Changing an antibody Fv against a phage helix-turn-helix protein

The target is a helix-turn-helix DNA binding domain protein from an unclassified Caudoviricetes phage, possibly just one domain of it.

Target sequence: MKSTGETISQTVENLLAIRVSEDRESLAGSTVRKVYTKKLSELADHLGVSDAYLPRKIKAGSWDAKEIDQLADFFEMWPGDFVPGPGDEKME

The binder is an antibody Fv, with a heavy chain (HC) and a light chain (LC).

Starting design: VH: QVQLVQSGAEVKKPGASVKVSCKASGYNFLYHAISWVRQAPGQGIEWMGWIIPNSGSTNYAQKVQGRVTMTTDRSTSTAYMDLRSLRSDDTAVYYCARLKLPPGIINDDDYGIDVWGQGTTVTVSS VL: DVVMTQSPLSLPVTLGQPASISCRSSQSVLDDFLGNVLNWFQQRPGQSPRRLIYKASTRASGVPDRFSGSGSGTDFTLKISRVEAEDVGFYYCMQNLHYPYTFGGGTKVEIK

A model of the two together, with the target as the first chain:
Amino acid sequence: MKSTGETISQTVENLLAIRVSEDRESLAGSTVRKVYTKKLSELADHLGVSDAYLPRKIKAGSWDAKEIDQLADFFEMWPGDFVPGPGDEKME
Amino acid sequence: QVQLVQSGAEVKKPGASVKVSCKASGYNFLYHAISWVRQAPGQGIEWMGWIIPNSGSTNYAQKVQGRVTMTTDRSTSTAYMDLRSLRSDDTAVYYCARLKLPPGIINDDDYGIDVWGQGTTVTVSS
Amino acid sequence: DVVMTQSPLSLPVTLGQPASISCRSSQSVLDDFLGNVLNWFQQRPGQSPRRLIYKASTRASGVPDRFSGSGSGTDFTLKISRVEAEDVGFYYCMQNLHYPYTFGGGTKVEIK
Repeated sequence: MKSTGETISQTVENLLAIRVSEDRESLAGSTVRKVYTKKLSELADHLGVSDAYLPRKIKAGSWDAKEIDQLADFFEMWPGDFVPGPGDEKME
Repeated sequence: QVQLVQSGAEVKKPGASVKVSCKASGYNFLYHAISWVRQAPGQGIEWMGWIIPNSGSTNYAQKVQGRVTMTTDRSTSTAYMDLRSLRSDDTAVYYCARLKLPPGIINDDDYGIDVWGQGTTVTVSS
Repeated sequence: DVVMTQSPLSLPVTLGQPASISCRSSQSVLDDFLGNVLNWFQQRPGQSPRRLIYKASTRASGVPDRFSGSGSGTDFTLKISRVEAEDVGFYYCMQNLHYPYTFGGGTKVEIK
């Protein structure tokens, strides 16, 4: 059973993977690693944390309410979309 | 239980269109792509494209570009594939499949096509 | 397009004996971040495909350990250590690193 923080982190990872998949065609000569690193850095900048710190935050699942609001803003979603609920694959 | 349940078989004439539905359950529909593939009788499997429900972004295989439209309905967790200007060589079983996108930092090492719908037979005959 | 070439096209096997299926890609499917983006699917008669192997060698959940995958880059192998009657059907390799995603032509496994 995943904690709420782990579920949020998995959602963040799924959404980052979407952004990577959308951008691979437009980033000529770029590797998957380079595109992923760029998207991770964009999120880190949005959250006001370093590029090195964000991976640790994702791994630890340490999200507070302000950060959930920032995630929702970055991914153009509602804060409730990050909280476990009906239809989430990790909740069923 | 992750499931993809497709609409029933279709018989069409050349020049018509077909729209196949794919209802997802057991996971959050917005977090993964839906890929469409087809398998003609006695033939291999051909990838047609994917759609990302979260953004509506699509990537179509060049072979079907211009004749296919993929859409989703978030409220019903359903993906659709609409193929127009049907020809006899479009006769195939059409599958939707969940496409898990590349892994990130967490140890989720599972990506690619992992769950398939039951298939929808489309027969195009004169 | 990345061409995926499987051999053999038809593989009659004796029950309880090993089977081996080769898949060769026209371009490398190894990524320094994702690893080998190579999958194996099984399609039993009258059924939709089911995933056996992803990342060239990782067995999907619920797949018996008699199935194993190996290889890297452009050359890949699916092995069945001891073929059972339920293993009859078609086997496909597939790459999803390069667009368009492409499948091998398939290998029919049947009991002789």

The site is mostly helical, taking in the stretch from S9 to R24, the region around V32, R33 and Y36, and residues including L40, P55 and I58. Numbering runs sequentially along each chain, with no antibody scheme. Binder residues carry HC or LC, and unprefixed residues belong to the target.

All structures and binding effects here are computed, and only experiments could confirm them. Each design is made from and compared with the template, the best design so far.

1. HC S to E at position 55, with HC P to N at position 102, is predicted to be harmful. In CDR-H2, HC S55 hydrogen bonds to E22, whereas glutamate brings a negative charge near E22 and E76, probably causing repulsion. Position 102 makes little contact either way, though neighbouring HC L101 loses A17 and I18.

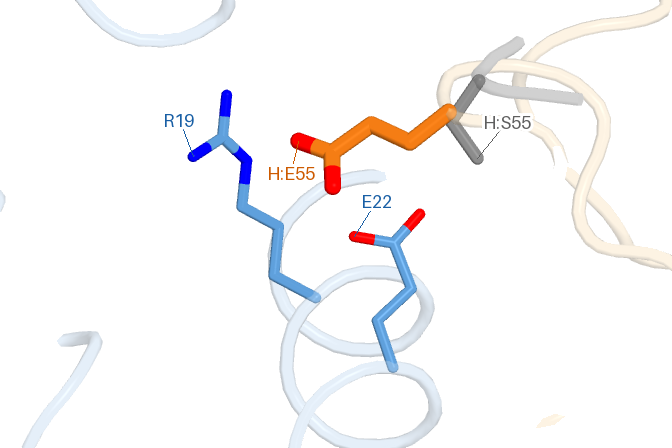
HC S55E near R19 and E22, with the old side chain gray, the new one orange and target residues blue. The close-ups each come from a single predicted structure, whose polar contacts are dashed; the description keeps to bonds found in a majority of the models.

2. With HC G to E at position 104 and LC L to Y at position 34, the modelled interface deteriorates sharply. In the template, HC G104 of CDR-H3 grazes E13 and Y36, and LC L34 of CDR-L1 rests on V32. No reliable pose emerges, so crowding or repulsion from E13 can only be guessed at.

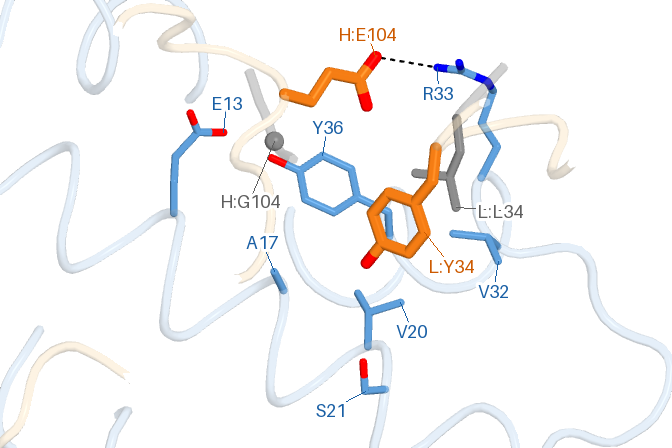
HC G104E and LC L34Y, with target residues including E13, V32 and Y36.

3. Changing LC F to E at position 33 and LC Y to H at position 99 is predicted to be very harmful. LC F33 lies against V32, R33 and Y36, while LC Y99 hardly reaches S21. The new pose is uncertain, but a charged group seems a poor substitute for a ring on this partly nonpolar patch.

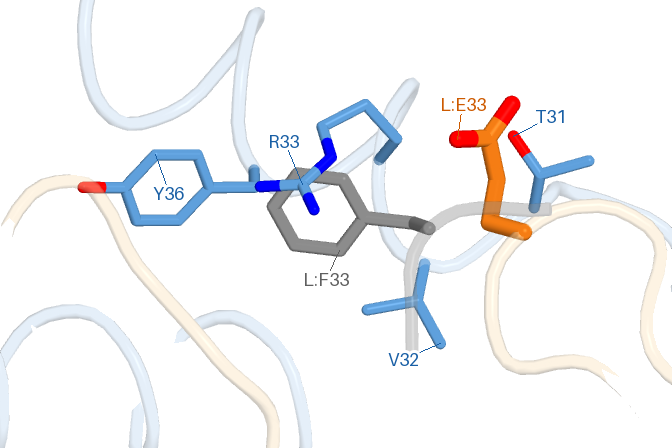
LC F33E beside V32, R33 and Y36.

4. The modelled interface deteriorates with HC L to V at position 101 and HC P to H at position 102. HC L101 covers A17, I18 and S21, which a shorter valine may struggle to do, and losing proline could loosen CDR-H3. Without a dependable pose, both ideas remain tentative.

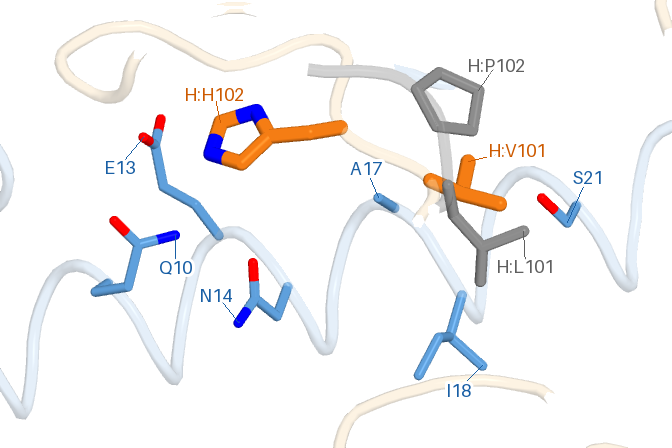
HC L101V and HC P102H near N14, A17, I18 and S21.

5. HC N to H at both positions 28 and 59 is predicted to be harmless but brings no gain, and the template stays. Position 28 gives up marginal contact with D88 and E89, while HC H59 gains a hydrogen bond to E25. Losses elsewhere, including the backbone bond from HC I105 to E13, may offset that.

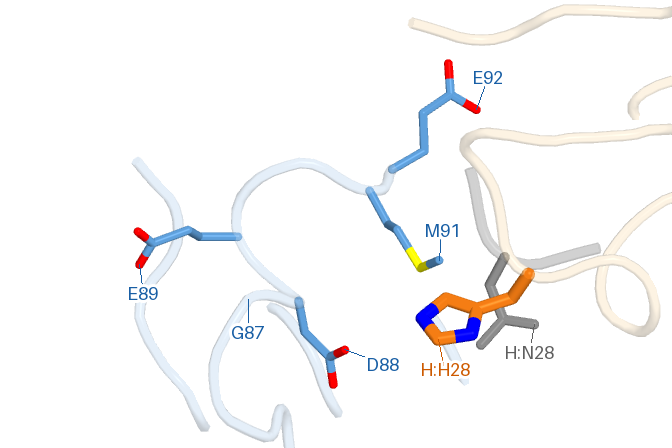
HC N28H near D88, E89 and M91.

6. Pairing HC K to S at position 100 with LC D to Y at position 31 makes the modelled interface deteriorate badly. HC K100 has no persistent target contact in the template, and LC D31 sits against V32. The new design cannot be placed reliably, and the old contacts do not explain so large a loss.

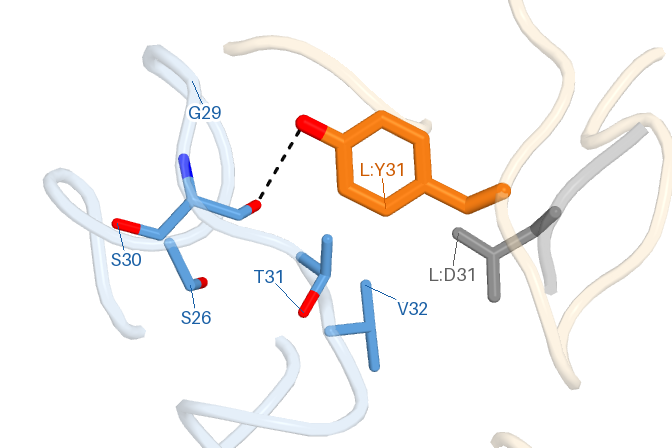
LC D31Y near S30, T31 and V32.

7. With HC H to Q at position 32 and LC L to D at position 97, the modelled interface improves. HC position 32 still only brushes N14, and LC position 97 keeps its backbone hydrogen bond to R24. Elsewhere, HC Y31 gains packing on L15 and HC I105 on I58, although other contacts lapse. Better nonpolar packing may be responsible, but neither change can be credited alone. This design becomes the template.

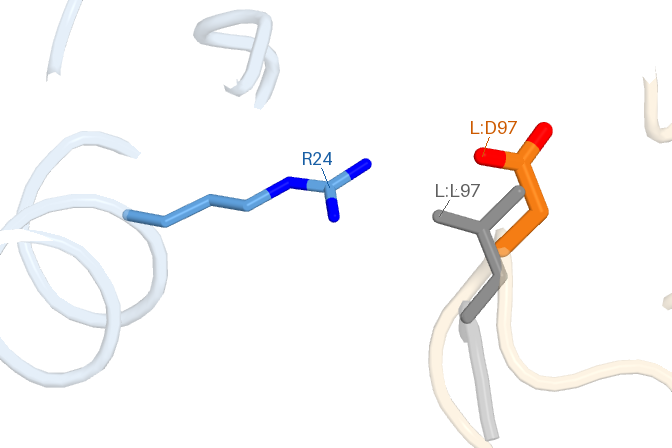
LC L97D beside R24.

8. HC N to V at position 54, together with LC D to N at position 32, is predicted to be harmful. HC position 54 leaves I18 for M77 and D81. Neutral LC N32 touches T31 but cannot keep the aspartate's salt bridge to R33, and LC F33 loses Y36. Either change could account for the decline.

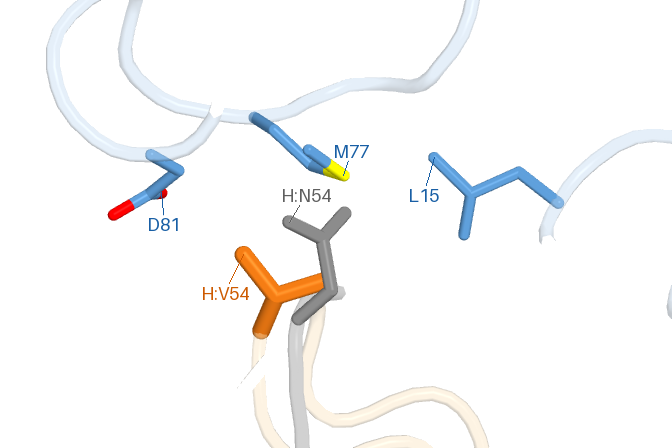
HC N54V near L15, M77 and D81, with the old binder overlaid on the new pose.

9. The modelled interface deteriorates severely after HC G to T at position 26 and HC I to A at position 105. Position 26 loses only a faint contact with K90. HC I105, however, packs among Y36, L40, P55 and I58, with backbone bonds to E13 and Y36. Alanine touches just E13 and the binder shifts, suggesting that the larger hydrophobic side chain anchors CDR-H3.

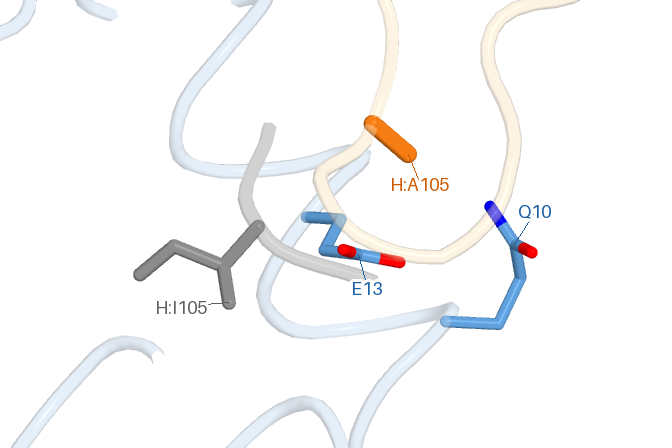
HC I105A near Q10 and E13, with the old binder overlaid on the new pose.

10. HC N to T at position 28 and HC S to T at position 55 are predicted to be harmful together. Position 28 loses a weak contact with M91, while HC T55 keeps the hydrogen bond to E22 and adds packing. The backbone bond from HC I105 to Y36 disappears, but the local contacts offer no clear cause.

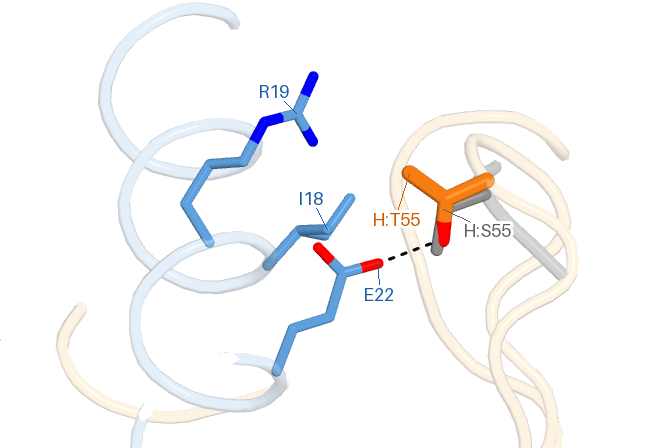
HC S55T beside I18, R19 and E22.

11. HC N to L at position 54, with LC D to L at position 97, is predicted to be helpful. HC L54 stays on I18, where a nonpolar side chain plausibly fits better than an amide. Valine, which is shorter, leaves I18 in design 8, so reach may matter too. LC position 97 regains its original leucine, now without steady target contact. Both changes enter the template.

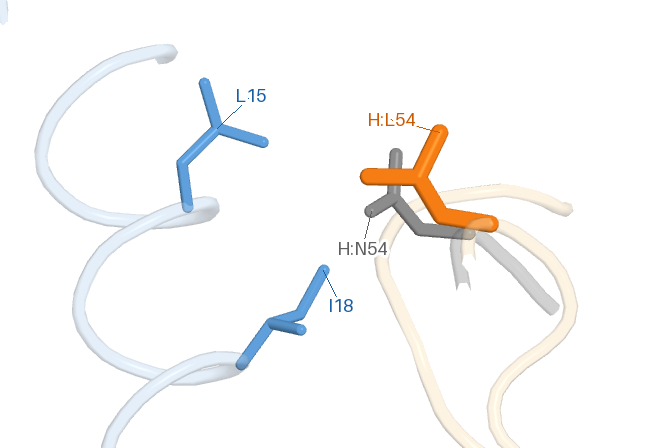
HC N54L beside L15 and I18.

12. With HC Y to N at position 31 and HC L to E at position 101, the modelled interface deteriorates greatly. The old side chains cover N14 and L15, and A17 and I18, respectively. HC N31 hydrogen bonds to T11 and N14, and HC E101 moves to N14. The binder shifts and HC L54 leaves I18, so polar contacts seem poor compensation for nonpolar packing.

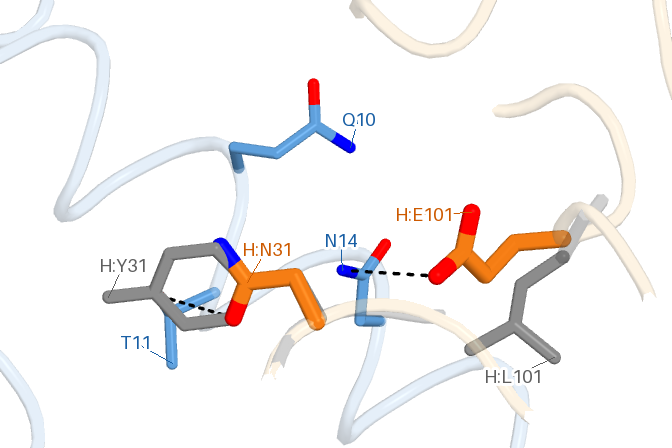
HC Y31N and HC L101E near Q10, T11 and N14, with the old binder overlaid on the new pose.

13. HC Y to I at position 31 plus HC L to W at position 101 is predicted to be highly harmful. HC I31 keeps L15 and reaches T11 and M77 but loses N14, and bulky HC W101 trades A17 and I18 for S21. The pose moves, again parting HC L54 from I18. Shape apparently matters as well as hydrophobicity.

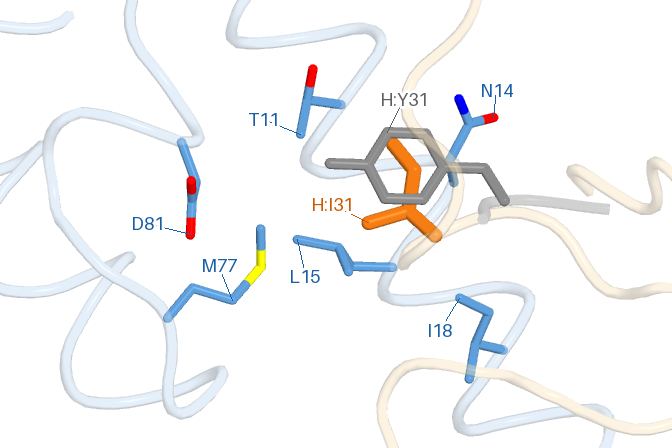
HC Y31I near T11, N14, L15 and M77.

14. Changing HC Y to K at position 31 and HC G to I at position 104 makes the modelled interface deteriorate markedly. Lysine exchanges packing on N14 and L15 for hydrogen bonds to T11 and the D81 backbone. HC I104 now presses on Y36, while in the shifted pose HC I105 loses L40 and its backbone bond to Y36. Position 104 may have little room for a side chain.

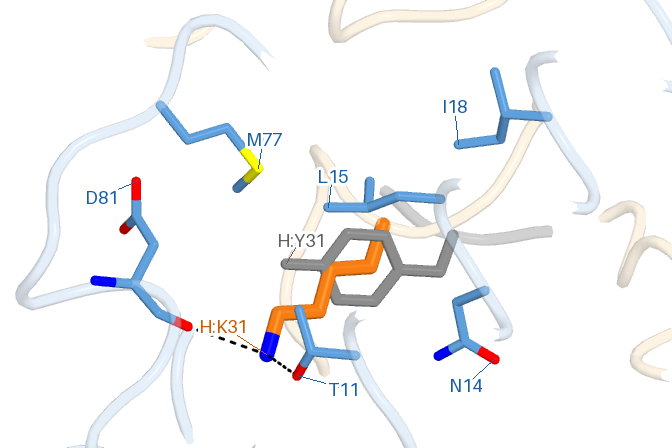
HC Y31K near T11, N14, L15 and D81.

15. HC L to F at position 30, combined with HC Y to T at position 31, is predicted to be very harmful. Position 30 goes from skimming I18 to packing on M77, and HC T31 holds L15 but not N14. Once more the binder moves and HC L54 loses I18. Every replacement of HC Y31 shares this pattern, suggesting that the ring sets the pose, though each comes with a second change.

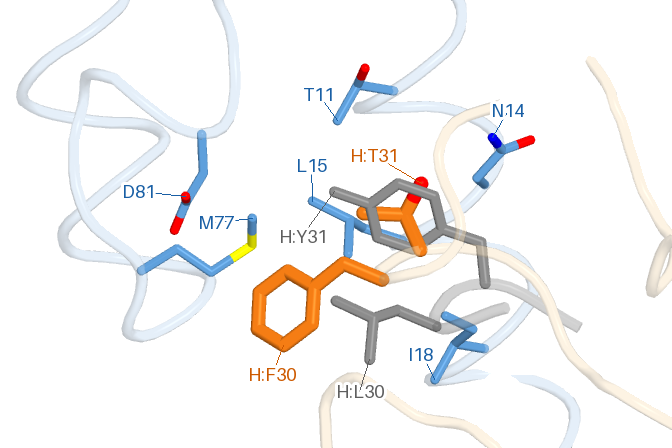
HC Y31T and HC L30F near N14, L15, I18 and M77.

16. The modelled interface deteriorates steeply with LC F to L at position 33 and LC L to N at position 34. LC L33 still meets V32, R33 and Y36, but polar LC N34 scarcely reaches V32, and LC D32 loses its salt bridge to R33. Thinner nonpolar cover and the missing charge pair may both contribute.

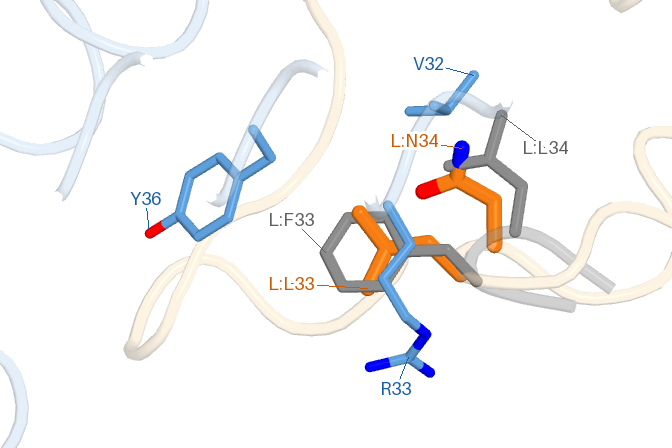
LC F33L and LC L34N beside V32, R33 and Y36.

17. LC D to G at position 31 and LC F to I at position 33 are predicted to be harmful. Glycine drops light contacts with T31 and V32, and isoleucine keeps V32 and R33 but misses Y36. LC D32 still contacts R33, though without the salt bridge. The phenyl ring may both span this patch and help position that aspartate.

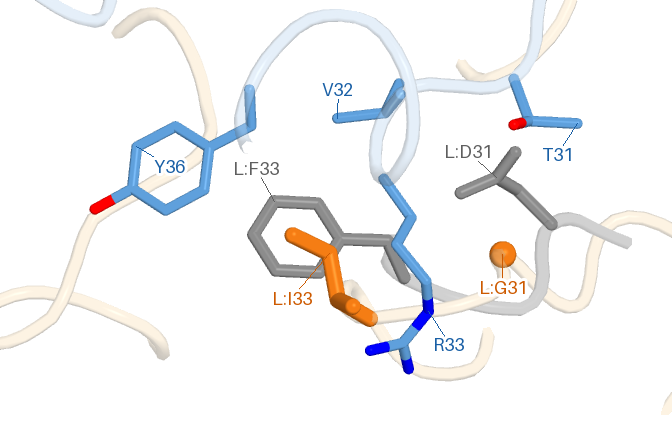
LC F33I and LC D31G near T31, V32, R33 and Y36.

18. After HC Y to H at position 27 and HC W to T at position 50, the modelled interface deteriorates substantially. Position 27 moves from E92 to G87 and K90, and HC T50 lacks the tryptophan's packing on S21. Losing the large ring may leave a gap, but the two effects cannot be separated.

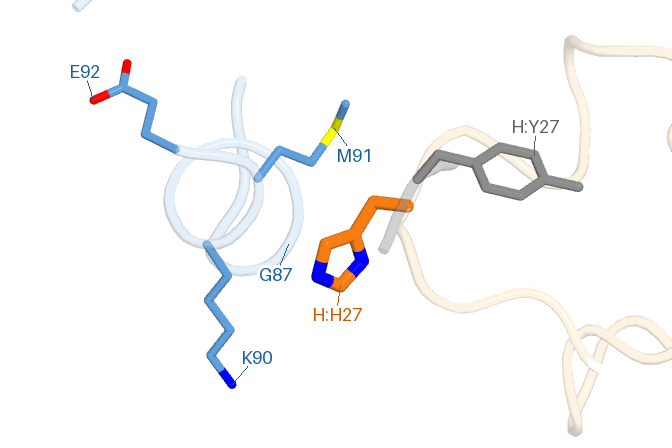
HC Y27H near G87, K90 and E92.

The best overall is design 11, which is predicted to be far better than the start and has a confidently modelled interface. It differs from the start only by HC H to Q at position 32 and HC N to L at position 54.

Final design: VH: QVQLVQSGAEVKKPGASVKVSCKASGYNFLYQAISWVRQAPGQGIEWMGWIIPLSGSTNYAQKVQGRVTMTTDRSTSTAYMDLRSLRSDDTAVYYCARLKLPPGIINDDDYGIDVWGQGTTVTVSS VL: DVVMTQSPLSLPVTLGQPASISCRSSQSVLDDFLGNVLNWFQQRPGQSPRRLIYKASTRASGVPDRFSGSGSGTDFTLKISRVEAEDVGFYYCMQNLHYPYTFGGGTKVEIK

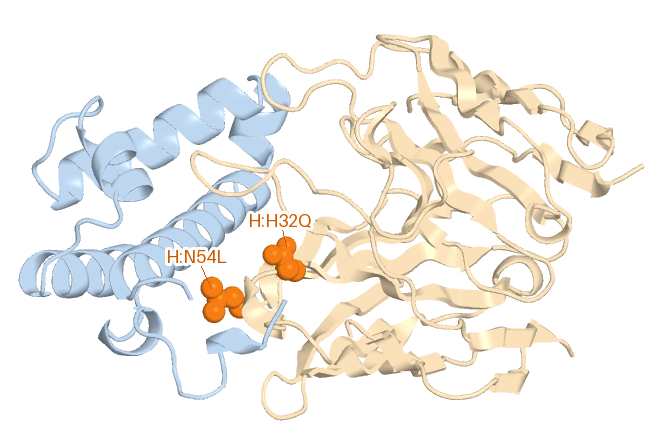
The final complex, with the target pale blue, the binder pale orange and side chains that differ from the start as orange spheres.

The predictions favor well-fitted nonpolar packing, though paired changes make each position's role an inference. HC I105 supplies hydrophobic bulk among Y36, L40, P55 and I58, and the backbone of HC I105 to N107 bonds to E13. Leucines at HC 54 and 101 cover I18, with aromatic HC Y31 on N14 and L15 and HC W50 on S21. LC F33 and LC L34 cover the patch around V32.

Around this packing, the models favor a small hydroxyl at HC 55 for E22, an acid at LC 32 for R33, and HC Y27 and HC R98 beside E92. They argue against placing an acid near E22, adding bulk at HC 104, shrinking HC I105, replacing the interface's aromatic rings, or trading nonpolar packing for extra hydrogen bonds.